Mutating a nanobody against an HTH cro/C1-type transcriptional regulator

The target is a transcriptional regulator of the HTH cro/C1 type, or possibly one domain of it: MNDENTKRIFSKNLNYYLSLNNKQQNEVAKDIGENPSTLNMWCKGNSMPGLGKVQKLADYFKIGKSDLLDEKLDSDATVDASILANVELMDFIKMYNSLPVDDKSAIRQIVISLHEKNKAEPN

The starting nanobody, numbered sequentially like the target, is: DVQLQESGGGLVQAGGSLRLSCAASGSILFLNLMGWWRQAPGKEREFVARIINVVRQGLADSVKGRFTISIDSAENTLALQMNRLKPEDTAVYYCFARGRRDYWGQGTQVTVSS

Every structure and binding outcome here is a prediction from modeled complexes, not a measurement.

The first mutant combines L31F in CDR1 with N53L in CDR2, and predicted binding is essentially unchanged. One mutation adds an aromatic ring and the other trades a polar amide for a hydrophobic side chain. Neither design settles reliably on the target, so there are no contacts to compare. The starting nanobody remains the current lead.

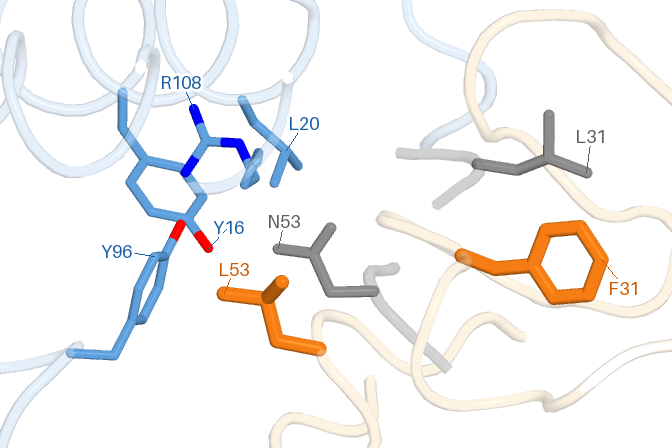
L31F and N53L near target Tyr16, Leu20, Tyr96 and Arg108, with old side chains in gray, new ones in orange and target residues in blue. Each close-up shows one of several predicted models, with close polar atoms joined by dashes; the discussion ignores those that don't recur across predictions.

L29M, in CDR1, ranks about level with the current lead. Leu29 has no dependable placement, while the longer, more flexible methionine rests against target Val111. That hydrophobic contact brings no clear benefit, and the mutation is not kept.

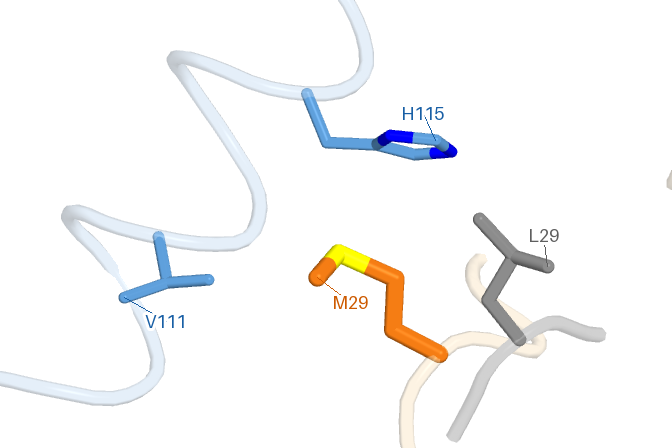
L29M with target Val111 and His115, the old binder overlaid on the new pose.

Pairing L33A in CDR1 with I52T in CDR2 is predicted to destabilize the complex. Both mutations remove hydrophobic bulk, which could matter for binding or for supporting the loops. With the binding mode uncertain before and after, the loss cannot be traced to either.

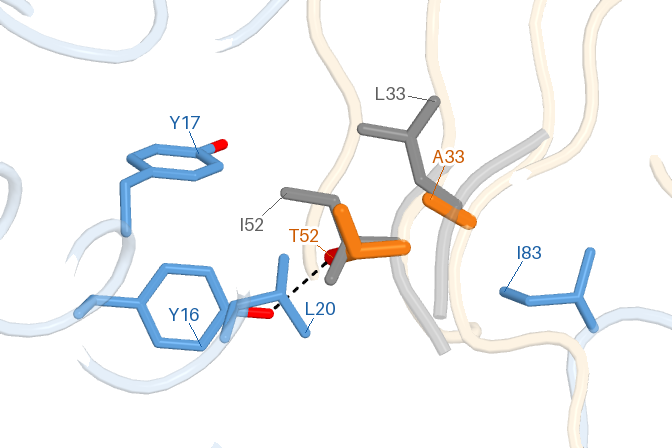
L33A and I52T near target Tyr16, Tyr17, Leu20 and Ile83, the old binder overlaid on the new pose.

V55A in CDR2 makes no real difference to predicted binding. Trimming valine to a methyl group leaves the nanobody's placement as unclear as before, so Val55 stays.

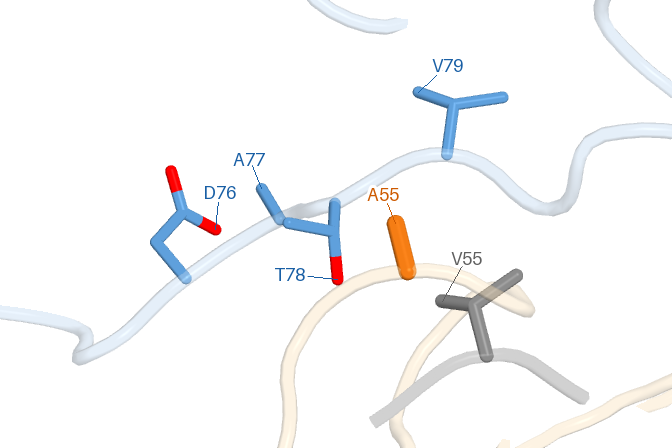
V55A beside target Asp76, Ala77, Thr78 and Val79.

F96G, at the base of CDR3, is expected to hurt. Glycine removes the whole aromatic side chain and loosens the backbone. Neither model gives trustworthy contacts, but as a lone mutation it suggests that the binder's Phe96 is doing something useful.

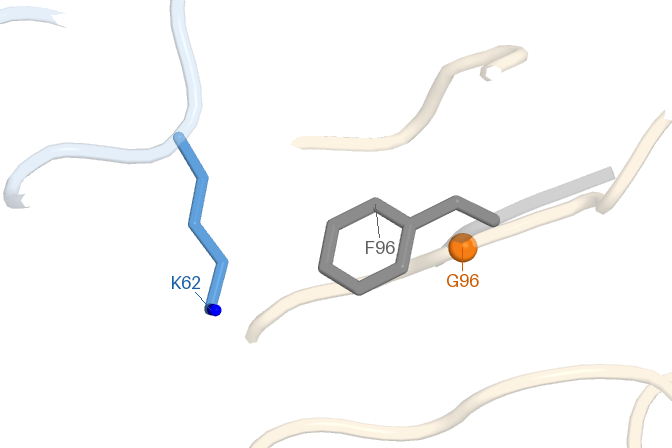
F96G next to target Lys62.

With N32M in CDR1 and L59Y in CDR2, the ranking holds roughly steady. The binder swaps an amide for a hydrophobic chain and a leucine for a phenol ring, yet still finds no well-defined position on the target. Both mutations are dropped.

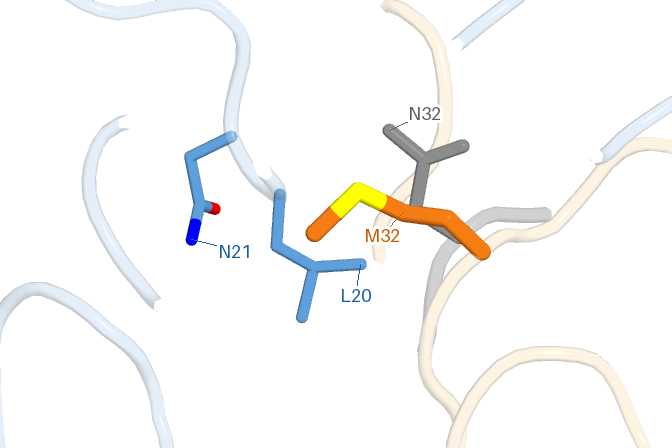
N32M near target Leu20 and Asn21, the old binder overlaid on the new pose.

Predicted binding is reduced by the CDR2 pair R50S and R56V. Two long, positively charged side chains give way to short neutral ones. Lost charge pairing is a possible cause, but the models are too uncertain to show it or to say which arginine matters.

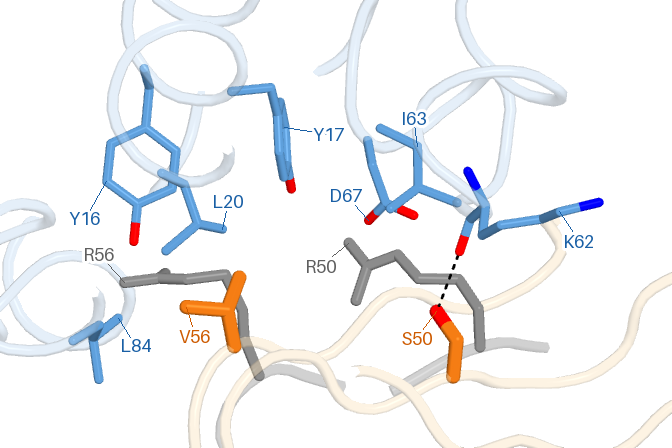
R50S and R56V with target residues including Tyr17, Lys62, Ile63 and Asp67.

The next mutant carries I52L and V55N in CDR2 plus R98F in CDR3, and it ranks lower. It moves a hydrophobic branch, adds an amide and replaces a charge with a ring. No reliable interface emerges to separate those effects.

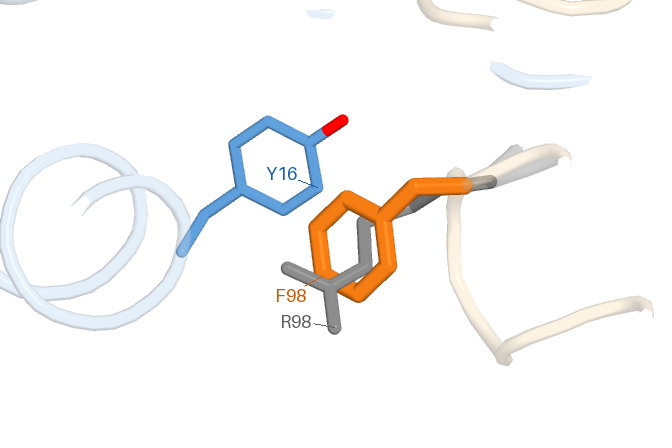
R98F near target Tyr16, the old binder overlaid on the new pose.

F30I in CDR1, V55H in CDR2 and R98Q in CDR3 are together predicted to destabilize the complex. Again there are no firm contacts to consult. This mutant and the previous one both lose the binder's Arg98, a hint that it is useful, though each changes other residues too.

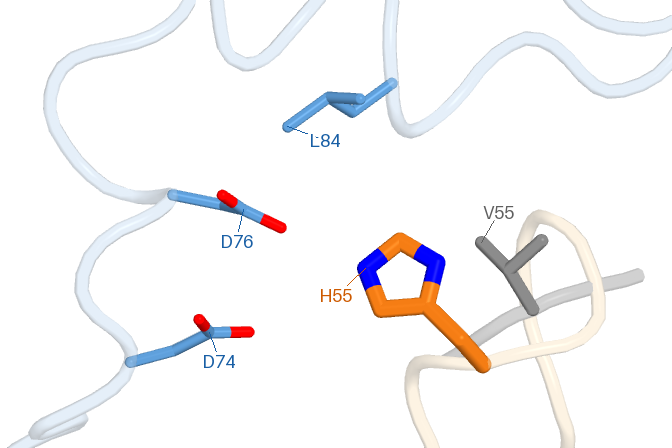
V55H near target Asp74, Asp76 and Leu84, the old binder overlaid on the new pose.

Combining L31F in CDR1 with R56Y in CDR2 improves predicted binding. The nanobody now takes up a recognizable position, but neither Phe31 nor Tyr56 touches the target consistently, so their contacts do not explain the gain. L31F made no difference alongside N53L, which may point toward Tyr56, although R56Y is never tested alone. Both mutations carry forward in what is now the current lead.

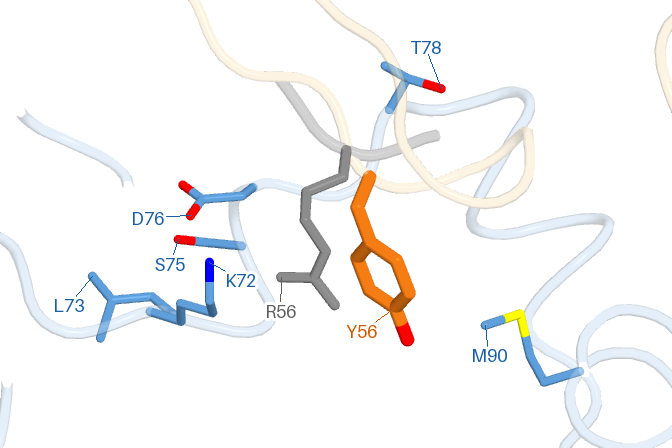
R56Y with target residues including Lys72, Asp76, Thr78 and Met90.

Adding L33I in CDR1 and V55L in CDR2 leaves predicted binding about where it is. Ile33 keeps the leucine's contact with target Lys62 and also reaches Leu20. Where Val55 only grazes target Ala77, Thr78 and Met90, Leu55 nestles against Val79, Met90 and Ile93 and makes a main-chain hydrogen bond with the backbone of Thr78. The binder's Val54 also meets Ile93. Extra contacts do not guarantee a better rank, and the current lead stands.

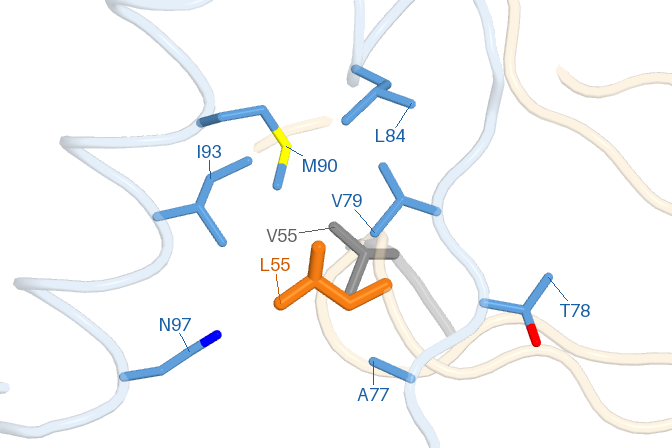
V55L among target residues including Thr78, Val79, Met90 and Ile93.

A mutant with L29Y in CDR1, N53S in CDR2 and F96Y in CDR3 ranks below the current lead. Before the change, Leu29 brushes target Tyr96, Asn53 lightly touches target Leu20, Ile93, Lys94 and Asn97, and the binder's Phe96 lies against target Lys62. Afterward the placement is unreliable. Each mutation introduces a hydroxyl, which may suit these partly hydrophobic surroundings poorly, but none can be singled out.

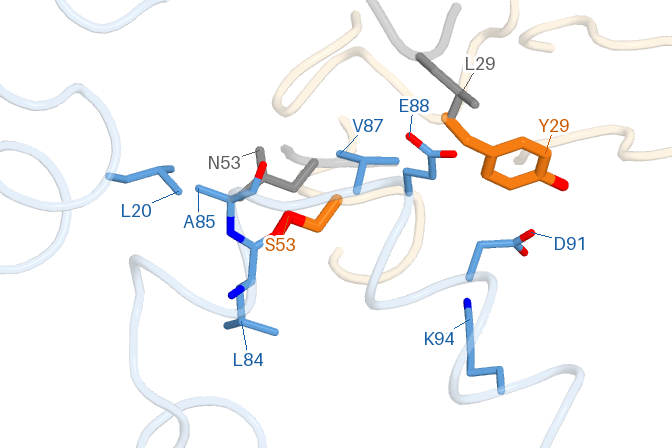
N53S and L29Y with target residues including Leu20, Leu84, Asp91 and Lys94.

R50K in CDR2 is predicted to destabilize the complex severely. Arg50 forms a salt bridge with target Asp67, and with lysine the nanobody loses its defined position. Since the positive charge is retained, the likely explanation is geometry. Arginine reaches farther, and its flat guanidinium group can engage both oxygens of a carboxylate. This also fits the earlier decline with R50S and R56V.

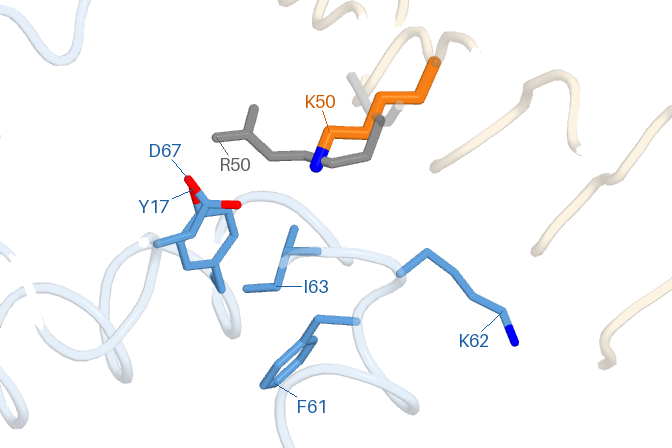
R50K with target Asp67, Tyr17, Phe61, Lys62 and Ile63.

L29M in CDR1, together with N53L and V54L in CDR2, is predicted to stabilize the complex, and this mutant becomes the current lead. The nanobody shifts on the target. Met29 trades leucine's glancing contact with target Tyr96 for packing against Lys94, Met95 and Ser98, plus a backbone hydrogen bond to Lys94. Leu53 replaces asparagine's faint contacts by settling against Val79, Met90, Ile93 and Lys94, with a backbone hydrogen bond to Asn97. Leu54 leans on Lys94, where valine had no consistent partner.

Elsewhere, the binder's Asn32 gains a hydrogen bond to target Lys94, Val55 meets Asn97, and Tyr56 meets Thr78. The new side chains plausibly suit this helical surface because its methionines, isoleucine and lysine stem all offer nonpolar area. The credit is shared, however. L29M alone and N53L with L31F were neutral in the starting nanobody, so the gain may depend on V54L, the combination or the new background.

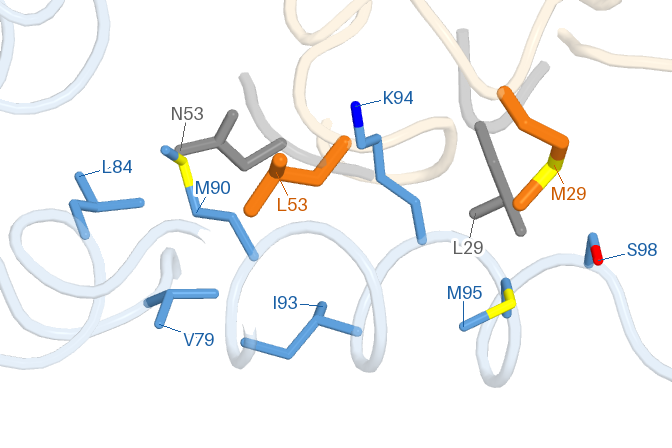
N53L and L29M with target residues including Met90, Ile93, Lys94, Met95 and Ser98.

Predicted binding falls sharply with F96H in CDR3. Phe96 packs against target Lys62, whereas the histidine mutant has no convincing binding mode. A phenyl ring can cover a lysine's hydrocarbon stem and interact favorably with its charge. The smaller, more polar imidazole probably does this less well, and glycine, tried earlier, cannot do it at all.

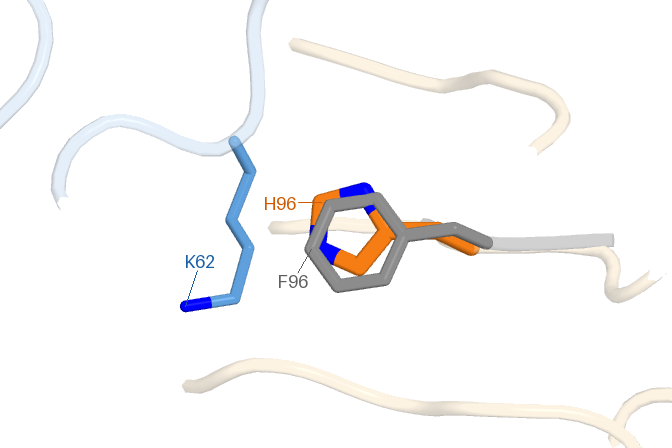
F96H beside target Lys62.

Y56W in CDR2 with F96G in CDR3 ranks far lower. In the current lead, Tyr56 rests on target Ala77 and Thr78 and Phe96 on Lys62, but the mutant cannot be placed with confidence. F96G was already unfavorable alone, so losing that ring could account for the drop. The effect of the bulkier tryptophan remains unknown.

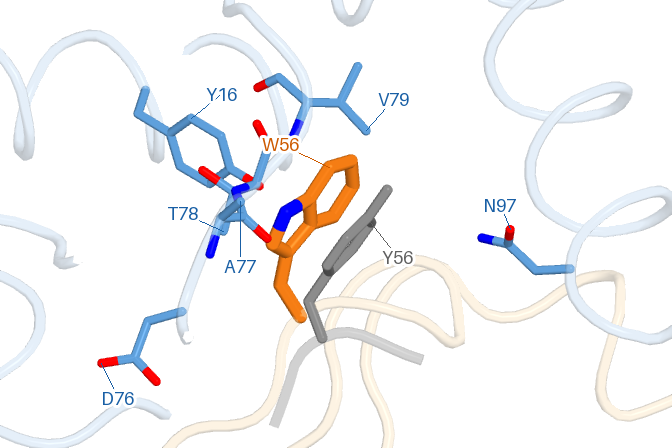
Y56W with target residues including Ala77, Thr78 and Val79, the mutant overlaid on the earlier design's pose.

L33I in CDR1 and F96W in CDR3 are expected to hurt as a pair. Leu33 and Phe96 both sit against target Lys62. Trp96 preserves that contact, but Ile33 only skims Lys62 and nearby Asn21, Phe61 and Ile63. The binder's Asn32 gains contact with target Leu20 and its Asp102 forms a salt bridge with Lys62, without offsetting the decline. The larger ring and altered branching may spoil the fit around the lysine. L33I was tolerated alongside V55L in an earlier background, but neither mutation is isolated here.

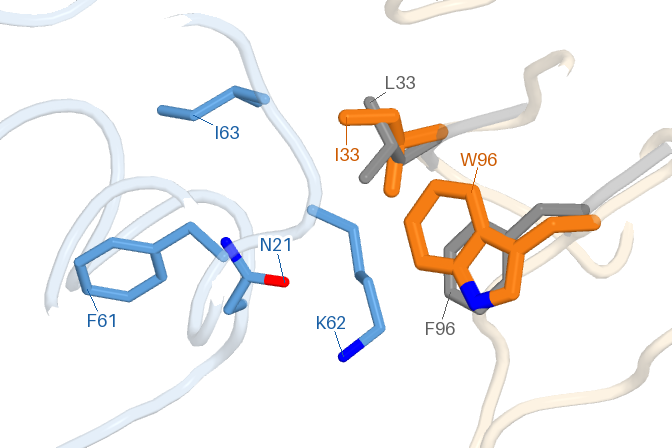
L33I and F96W with target Asn21, Phe61, Lys62 and Ile63.

On its own, V55N in CDR2 is predicted to improve binding, and it joins the current lead. Asn55 packs against target Asn97 just as valine does, while the binder's Leu53 gains a contact with target Leu20. An amide may be more comfortable beside a polar neighbor, but no new hydrogen bond appears, so the contacts explain the gain only in part. The earlier mutant containing V55N ranked lower, though it had a different background and also carried I52L and R98F.

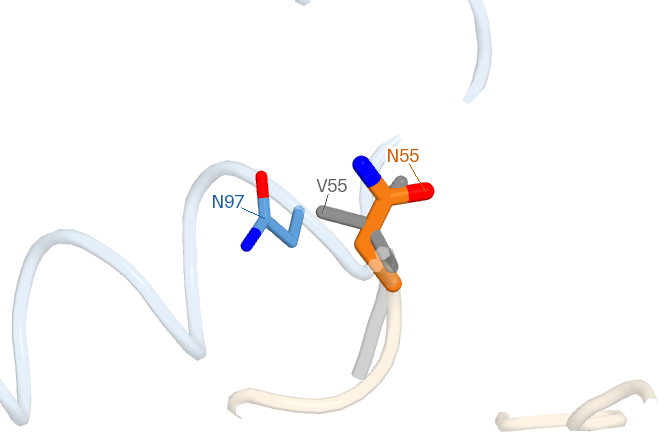
V55N next to target Asn97.

F31D and N32W in CDR1, combined with R98Q in CDR3, greatly reduce predicted binding. In the current lead, Phe31 grazes target Lys94 and Asn32 hydrogen-bonds to it. Arg98 hydrogen-bonds to target Asn21 and the backbone of Tyr60, despite sitting near the like-charged Lys62. The mutant has no dependable placement. Tryptophan may be too bulky to stand in for the amide, and glutamine too short to replace arginine, but the new charge at position 31 could also contribute.

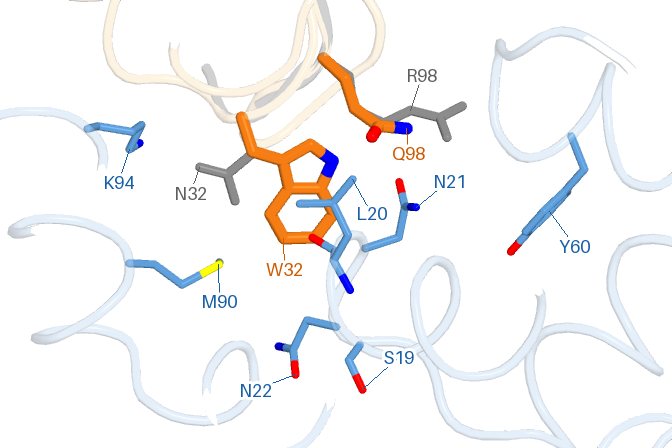
N32W and R98Q with target residues including Asn21, Tyr60 and Lys94, the mutant overlaid on the earlier design's pose.

The best design overall carries L29M, L31F, N53L, V54L, V55N and R56Y. It ranks far above the starting nanobody, although its predicted interface is only moderately confident.

Its sequence is: DVQLQESGGGLVQAGGSLRLSCAASGSIMFFNLMGWWRQAPGKEREFVARIILLNYQGLADSVKGRFTISIDSAENTLALQMNRLKPEDTAVYYCFARGRRDYWGQGTQVTVSS

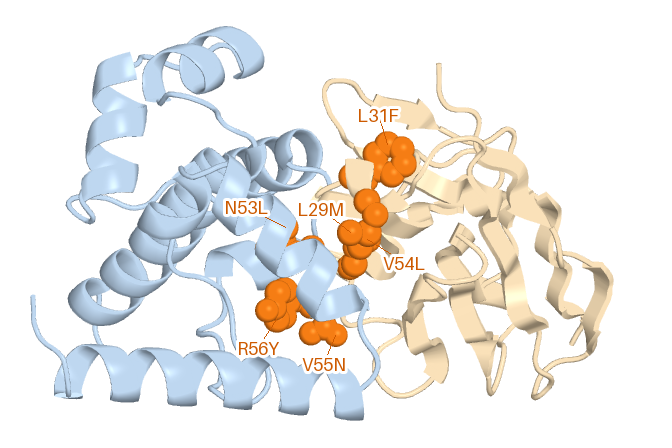
The whole final complex, with the target in pale blue, the binder in pale orange and side chains that differ from the start as orange spheres.

On the target helix running from Ile93 to Ser98, the predictions favor flexible hydrophobic side chains with small polar ones alongside. The binder's Met29, Leu53 and Leu54 gather around target Lys94, with Met29 extending to Met95 and Leu53 to Ile93 and Leu20. Asn32 supplies a hydrogen bond to Lys94, Asn55 is preferred over valine beside Asn97, and framework Ser73 touches Ser98. Nearby, the binder's Ile52 covers target Tyr17 and Leu20. Phe31 and Tyr56 are favored as a pair, though neither is among the main final contacts.

At the target loop around Lys62, the models favor a hydrophobic, largely aromatic cradle. The binder's Leu33, Phe96 and framework Trp37 and Trp104 all pack against that lysine, while framework Phe47 covers Ile63 and Gly64. Arginines provide the polar anchors, with Arg50 pairing with target Asp67 despite nearby Lys72, and Arg98 bonding to Asn21 and the Tyr60 backbone.

The clearest things the predictions advise against are replacing Arg50, even with lysine, and making Phe96 smaller or more polar. Every mutant lacking Phe96 or Arg98 ranks lower, although Arg98 is only ever changed along with other residues. They favor keeping these residues and building hydrophobic packing around target Lys94.